User: The target is a phage tail assembly protein from Parasutterella, and the binder is an antibody Fv.

Target sequence: MKYEFFKPYKFEDKEYSEIELDLDGLRGSDIESAMIQVEDLTKMGQRIPTAASWKFLAARASKLPVEFFTNLPARDWLKLSGIVSPFFDS

Starting Fv: VH: QVQLVESGGGVVQPGRSLRLSCAASGFTISKYAMHWVRQAPGKGLEWVAVMLAKFGLTDYVDSVKGRFTISRDNSKNTLYLQMNRLRAEDTAVYYCARHEKDRPFPGEPGFTGAMGVWGQGTTVTVSS VL: DIQMTQSPSSLSASVGDRVTITCRASQGIEPYLGWYQQKPGKAPKRLIYAAAFLQSGVPSRFSGSGSGTEFTLTISSVQPEDFVTYYCLQYYFYPWTFGGGTKVEIK

Predicted structure:
Amino acid sequence: MKYEFFKPYKFEDKEYSEIELDLDGLRGSDIESAMIQVEDLTKMGQRIPTAASWKFLAARASKLPVEFFTNLPARDWLKLSGIVSPFFDS
Amino acid sequence: QVQLVESGGGVVQPGRSLRLSCAASGFTISKYAMHWVRQAPGKGLEWVAVMLAKFGLTDYVDSVKGRFTISRDNSKNTLYLQMNRLRAEDTAVYYCARHEKDRPFPGEPGFTGAMGVWGQGTTVTVSS
Amino acid sequence: DIQMTQSPSSLSASVGDRVTITCRASQGIEPYLGWYQQKPGKAPKRLIYAAAFLQSGVPSRFSGSGSGTEFTLTISSVQPEDFVTYYCLQYYFYPWTFGGGTKVEIK
Repeated sequence: MKYEFFKPYKFEDKEYSEIELDLDGLRGSDIESAMIQVEDLTKMGQRIPTAASWKFLAARASKLPVEFFTNLPARDWLKLSGIVSPFFDS
Repeated sequence: QVQLVESGGGVVQPGRSLRLSCAASGFTISKYAMHWVRQAPGKGLEWVAVMLAKFGLTDYVDSVKGRFTISRDNSKNTLYLQMNRLRAEDTAVYYCARHEKDRPFPGEPGFTGAMGVWGQGTTVTVSS
Repeated sequence: DIQMTQSPSSLSASVGDRVTITCRASQGIEPYLGWYQQKPGKAPKRLIYAAAFLQSGVPSRFSGSGSGTEFTLTISSVQPEDFVTYYCLQYYFYPWTFGGGTKVEIK
């Protein structure tokens, strides 16, 4: 799917008006990798995907670094979390 | 009208089993993550278990792991909590709750919420 | 597990007072914090989700703030029906964990 930013988002040396998210292309190994990345960040393992997982899954679905999603403007952050989280938790 | 109704509570001796039911109406239960939460007499709230919607993955608080099983029957639109090897400390009111897909901004995708729709609870008493 | 430390455990207030309740998480939980009200003999009722979003139908005297590890529920002018118990909930990591509760009592 294509996500359009509310305003152009500058990340590192590039400006983004939109990104491509391939959530349906994610595999079980991507879910496992995201959970490992959550554990590395927080020092807490999780037995199933959680709210913490959404940024790592978005990064894998877009082929962008997780910092791209961590540093989003608040409105885009909330909207993208609402798009990605239901894929795994509801 | 979205509603959850728990049943199946009762008085049982330690070591026995009970199955709690949570009948959902006004929504399709398989489209939402569902939770069980309990409250011992005079105590605070304790999260017990979750069943996620899409893949049916589950998790539990450690004190009930291996003894309790959350499940659902989509044809009956009902969530269950099978409670085996019950202990006195499992005595509580048990609530089922729906994991919300909140929409704070009209016309935009939802935001993952916490538990927004609750049943009225069913009481489990474990005593000799 | 994420520990939620809720304070105070109880407080006394008069009708019209401003009431503030705090929760501290043992590590960052981003905005994934909810506030619940529970009247005696009733199921909990969600007031706030995602730290600051008011549940539809909840009076505007309730507000939430905070992010990361420290969160606050404020009742701007306490009403007679507000003298009940409040809980925070972190929903960032499983197991989900509630704060210990705050009983708001009439002075």

Where is the site?

Expert: It is largely helical. A target loop presents M44, Q46, R47, I48 and T50, helices contribute T42, A51, A52, K55, W77, L78 and K79, and D89 lies near the C-terminus. Numbering runs sequentially along each chain, not by an antibody scheme. All structures and binding outcomes here are computed predictions, not measurements.

User: Each step builds on the best design so far, the parent sequence. What does heavy A33L/G110P/F111V do?

Expert: Predicted binding is essentially unchanged. In CDR-H1, L33 now rests against target D89. In CDR-H3, V111 keeps target L78 but loses the ring's contact with target W77, while P110, like glycine, only grazes target G82. Heavy E108 adds a salt bridge to target K79. Gains and losses may cancel, and the parent sequence stays.

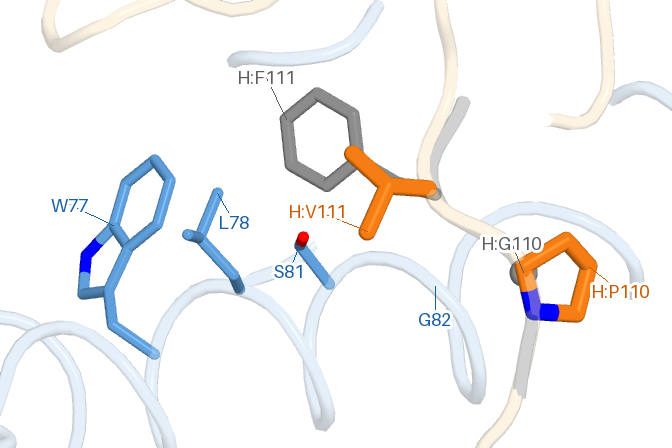
Heavy F111V and G110P, with old side chains in gray, new ones in orange, and target W77, L78, S81 and G82 in blue. Each close-up shows one of several predicted models, with close polar atoms joined by dashes; only those that persist from model to model count as bonds in the text.

User: And heavy G110T alone?

Expert: It leaves predicted binding about the same and is not kept. Threonine also only brushes target G82, so its short branch apparently adds little, although light E30 gains contact with target K55.

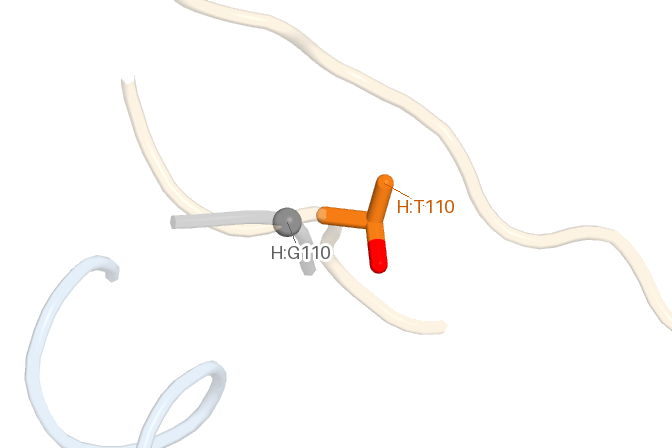
Heavy G110T, with no target residue near enough to draw.

User: What about light Y91D?

Expert: Predicted binding is improved, and D91 enters the parent sequence. This CDR-L3 substitution trades a bulky ring for a small acid, but both scarcely reach target A51, so the contacts do not explain the gain.

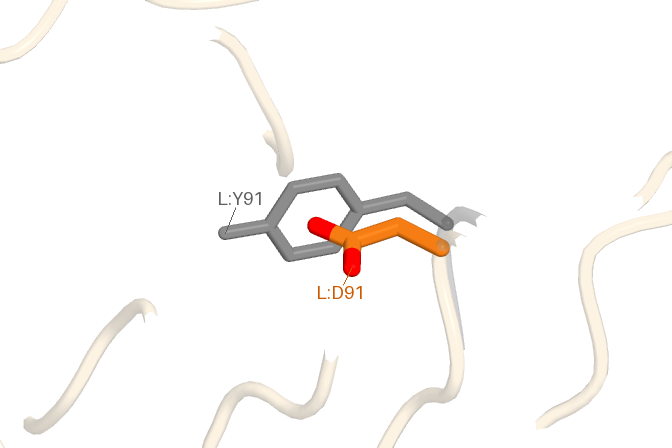
Light Y91D, with no target residue in drawing range.

User: How does heavy L52F with light P31Y/F93M fare?

Expert: It brings a large predicted loss and is discarded. In the parent sequence, heavy L52 in CDR-H2 lies against target I48 and D89, light P31 in CDR-L1 against target W77, and light F93 in CDR-L3 against target T42, M44, Q46 and A52. The variant disturbs these patches together and cannot be placed reliably, so no single substitution takes the blame.

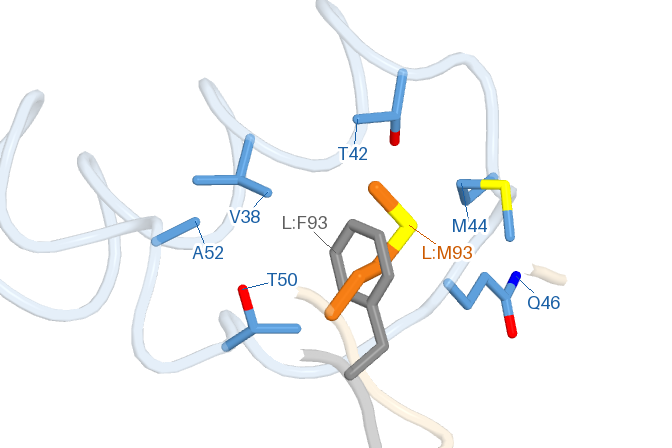
Light F93M among target V38, T42, M44, Q46, T50 and A52.

User: What happens with heavy L57M?

Expert: Predicted binding is sharply reduced, so leucine stays. Heavy L57, in CDR-H2, sits against target I48, whereas the variant has no dependable bound structure. Both side chains are hydrophobic, which suggests that leucine's branched shape suits this spot better than a longer, flexible chain.

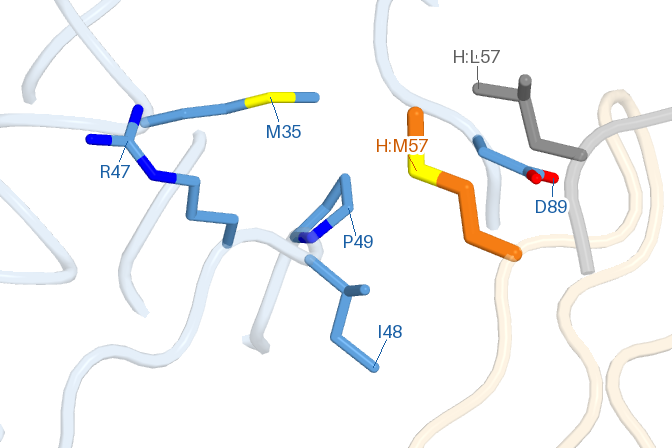
Heavy L57M near target M35, R47, I48, P49 and D89.

User: And heavy V50F/K54A with light F93R?

Expert: The predicted loss is large, and none is kept. In CDR-H2, V50 only skims target I48, and K54 target F87 and S90, while light F93 is well engaged around target M44. A charge in that partly nonpolar patch could be costly, but the variant's placement is uncertain and arginine is not tested alone.

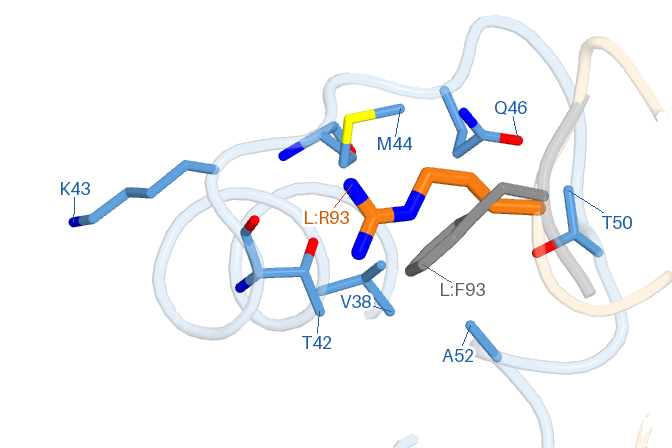
Light F93R, laid onto the earlier design's pose, near target T42, K43, M44 and Q46.

User: What does heavy L57M do alongside light F53W?

Expert: Predicted binding is greatly reduced, and the parent sequence stands. There, light F53 in CDR-L2 contacts target L78 and heavy L57 contacts target I48, but the variant yields no trustworthy complex. Since L57M alone gives a large loss, this says little about tryptophan.

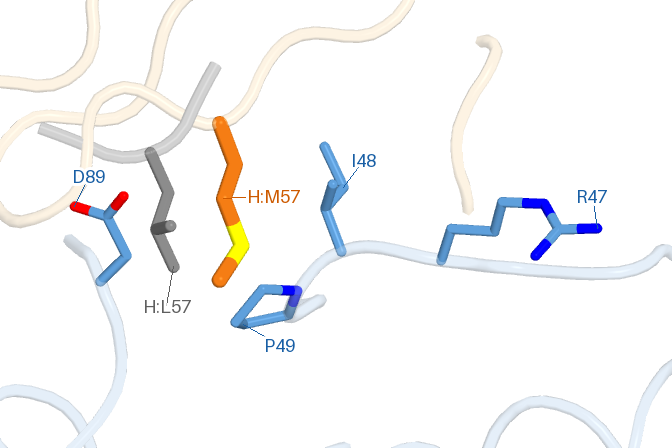
Heavy L57M beside target R47, I48, P49 and D89.

User: How about light E30D?

Expert: This step gives a large predicted loss and is dropped. Light E30, in CDR-L1, forms a salt bridge with target K55. Aspartate keeps the charge but is one carbon shorter, so it may not reach from this version of the loop. Without a reliable structure for the variant, that remains a guess.

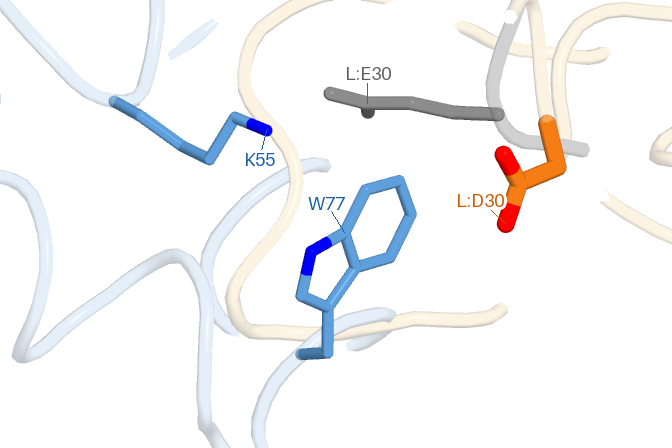
Light E30D, overlaid on the earlier design's pose, with target K55 and W77.

User: What comes of light P31F/Y32S/D91N?

Expert: A predicted gain, and all three join the parent sequence. Where light P31 meets only target W77, F31 spreads across target P73, A74 and W77. Light S32 gives up tyrosine's packing against target A51 and W77 and its hydrogen bond to target W54, while light N91 remains marginal to target A51.

The Fv also shifts. Heavy K54 and F55 gain backbone hydrogen bonds to target D89, heavy A53 leaves target S90, and heavy D59 loses target I48 and its salt bridge to target R47. Broader nonpolar coverage around target W77 may help, but no substitution is isolated.

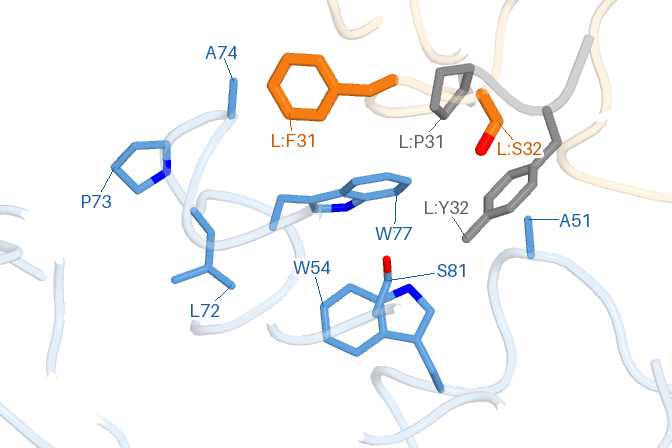
Light Y32S and P31F with target A51, W54, P73, A74 and W77.

User: And heavy L52G?

Expert: Predicted binding is strongly reduced, so L52 remains. Leucine touches target I48, P49 and D89, whereas glycine hardly reaches I48. The Fv moves, and the hydrogen bonds from heavy K54 and F55 to target D89 disappear. New CDR-H3 contacts with target L78 and K79 do not compensate. Leucine's bulk probably holds CDR-H2 in position.

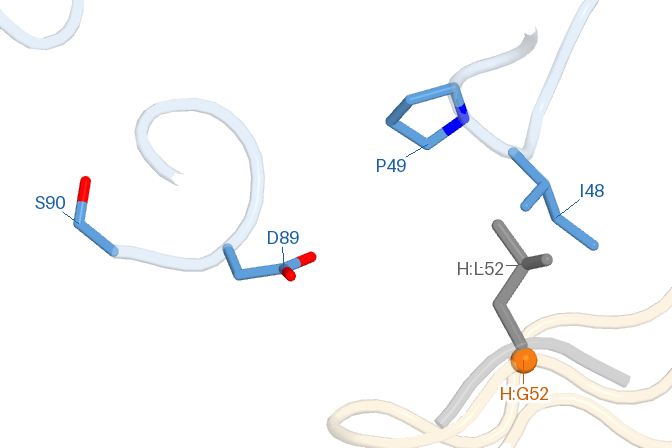
Heavy L52G with target I48, P49, D89 and S90.

User: What does light F93I do?

Expert: It improves predicted binding and is carried forward. In the parent sequence, the ring contacts target L41, T42, T50 and A52; isoleucine instead settles against target T42, M44 and Q46. Light Q27 gains a hydrogen bond to the backbone of target T42, heavy D59 regains target I48, and heavy P104 meets target L78, though contacts with target G82 and A51 are lost. A compact, branched hydrophobe seems to fit this loop better.

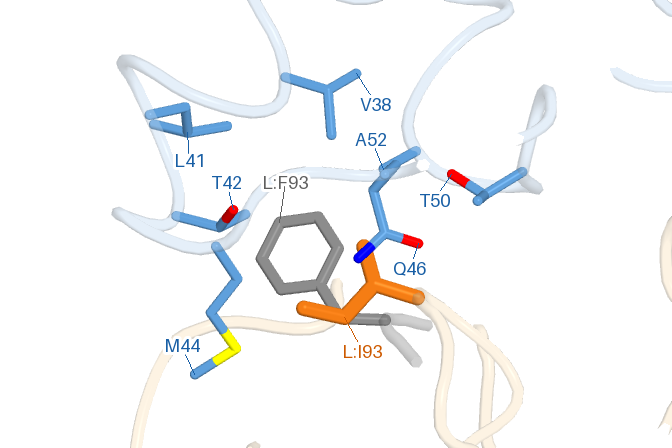
Light F93I amid target L41, T42, M44, Q46, T50 and A52.

User: What about light W96L?

Expert: Predicted binding is reduced, and tryptophan is retained. Neither residue makes lasting target contact at this CDR-L3 position, so the effect is probably indirect, perhaps through support of the neighbouring loops. Heavy K65 also comes close to target R47, pairing two positive charges.

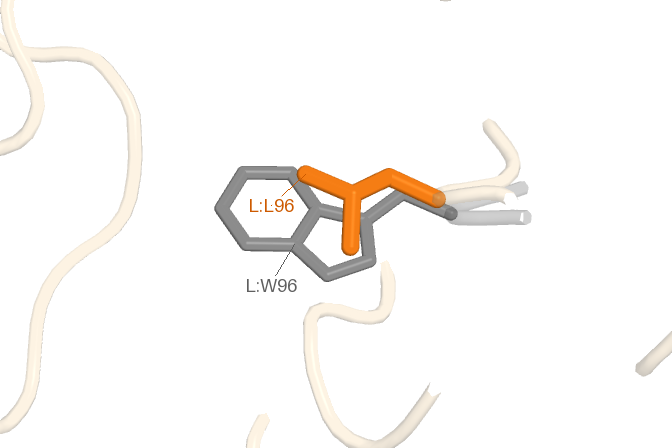
Light W96L, with no target residue close enough to show.

User: And heavy G107D?

Expert: There is no appreciable change in predicted binding, so the parent sequence stays. Neither glycine nor aspartate engages the target consistently from this part of CDR-H3, and the added charge appears to have no partner.

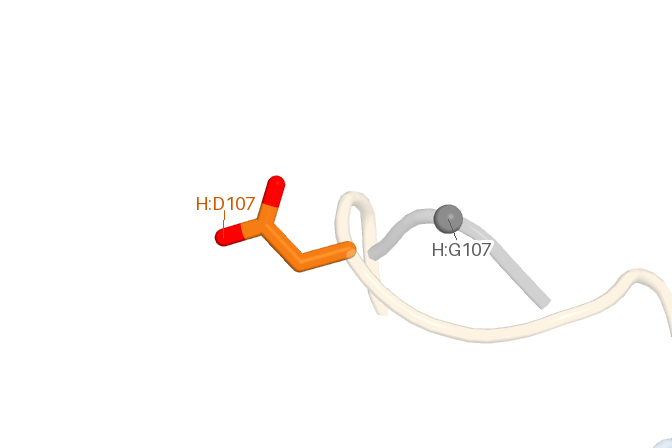
Heavy G107D, with no target residue near enough to appear.

User: How does heavy L52F with light Y92T turn out?

Expert: As a large predicted loss, and both are rejected. Light Y92, in CDR-L3, makes backbone hydrogen bonds with target T50, A51 and A52, leans on A52 and hydrogen-bonds to target K55. Threonine lacks that reach, and phenylalanine may crowd the place heavy L52 fills by target I48 and D89. The variant has no convincing bound arrangement, and either substitution could be responsible.

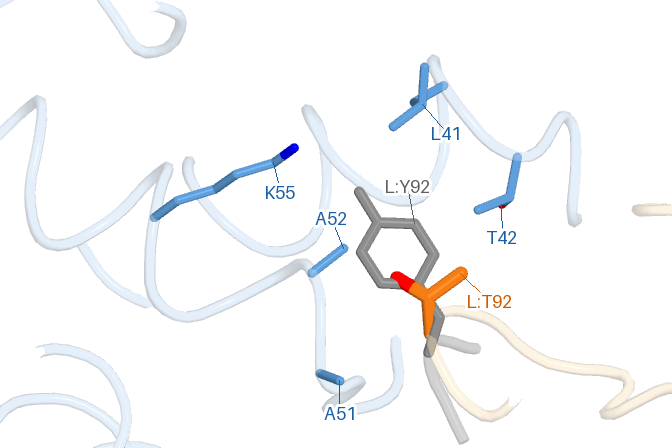
Light Y92T near target L41, T42, A51, A52 and K55.

User: What about heavy G110L with light E30D?

Expert: Predicted binding is improved, and both enter the parent sequence. Heavy G110 has no stable contact, but L110 lies against target K79 and G82, packing that neither proline nor threonine makes earlier. Light D30 keeps the salt bridge to target K55 and contact with target W77, while losing glutamate's packing on target K55 and T70 and its hydrogen bond to W77. Light F53 picks up target A74.

E30D alone is a large predicted loss in an earlier parent sequence, so context matters. The remodelled CDR-L1 may accommodate it, or the leucine may outweigh its cost.

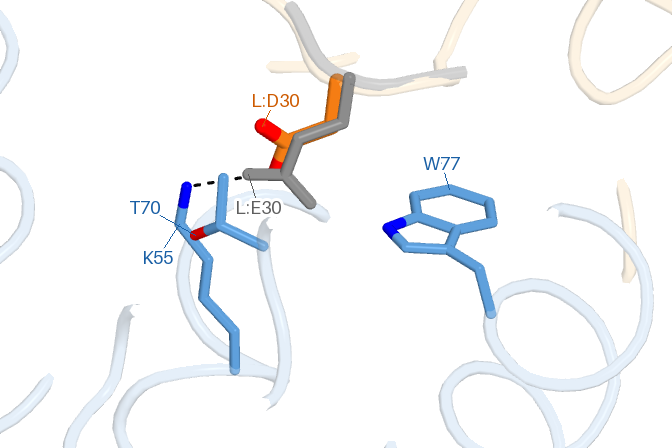
Light E30D with target K55, T70 and W77.

User: And light F31L?

Expert: Predicted binding is effectively unchanged, and F31 stays. Leucine covers target A74 and W77 as phenylalanine does, and light D30 adds packing against target K55. This patch seems to need hydrophobic bulk more than an aromatic ring.

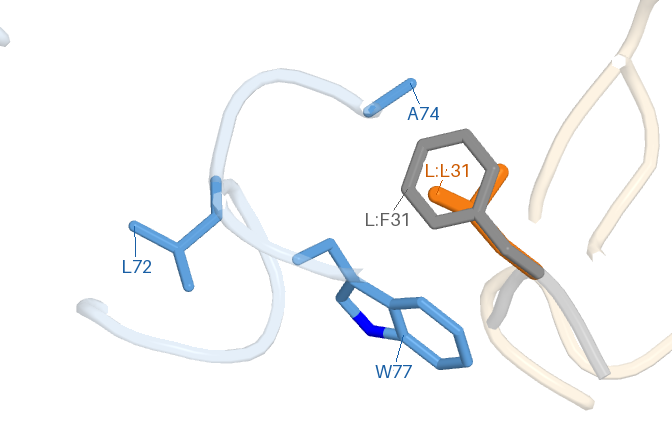
Light F31L beside target L72, A74 and W77.

User: What does heavy P104N/F111W with light Y49P do?

Expert: It reduces predicted binding severely and is not adopted. Heavy P104 in CDR-H3 and light Y49 in the framework both rest on target L78, and neither replacement keeps hold of the target. Heavy 111 trades target P86 for A51 and S85, while heavy F105 loses target F6, R75 and K79. The hydrophobic cluster around target L78 probably loosens, though the substitutions cannot be separated.

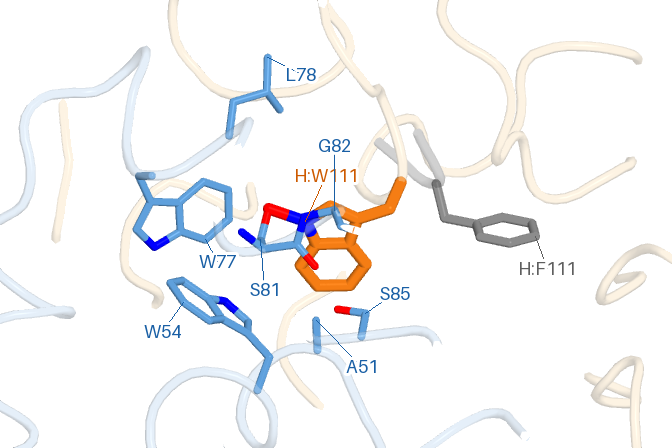
Heavy F111W among target A51, W54, W77, L78 and S85.

User: Which design is best overall?

Expert: The one carrying heavy G110L and light E30D/P31F/Y32S/Y91N/F93I. Its predicted binding is greatly improved over the start, and its interface is modelled with confidence.

Final Fv: VH: QVQLVESGGGVVQPGRSLRLSCAASGFTISKYAMHWVRQAPGKGLEWVAVMLAKFGLTDYVDSVKGRFTISRDNSKNTLYLQMNRLRAEDTAVYYCARHEKDRPFPGEPLFTGAMGVWGQGTTVTVSS VL: DIQMTQSPSSLSASVGDRVTITCRASQGIDFSLGWYQQKPGKAPKRLIYAAAFLQSGVPSRFSGSGSGTEFTLTISSVQPEDFVTYYCLQNYIYPWTFGGGTKVEIK

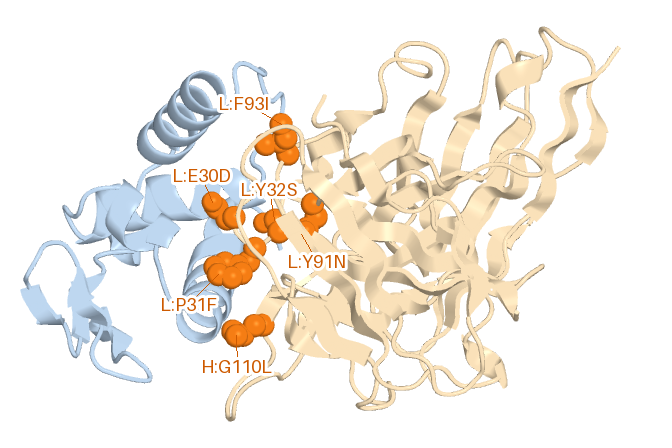
The final complex, with the target in pale blue, the binder in pale orange and side chains that differ from the start as orange spheres.

User: So what does this target want from a binder?

Expert: The predictions favor closely fitted hydrophobic side chains. Target I48 is best served by leucines at heavy 52 and 57, and the T42, M44 and Q46 patch by isoleucine at light 93. Target A74 and W77 accept phenylalanine or leucine at light 31. Heavy P104 and F105 and light Y49 and F53 surround target L78, with heavy L110 extending the cover to target K79 and G82.

For polar contacts, they favor keeping light Y92 and Y94, with their backbone hydrogen bonds, and an acid at light 30 facing target K55, whose suitable length seems to depend on context. With little or no direct contact, light 91 does well as a small polar residue, and light 96 as tryptophan.

They argue against glycine at heavy 52, methionine at heavy 57 and leucine at light 96. Heavy L52F, light F93R, light Y92T and stripping the cover from target L78 also look risky, although those predicted losses come only from combinations.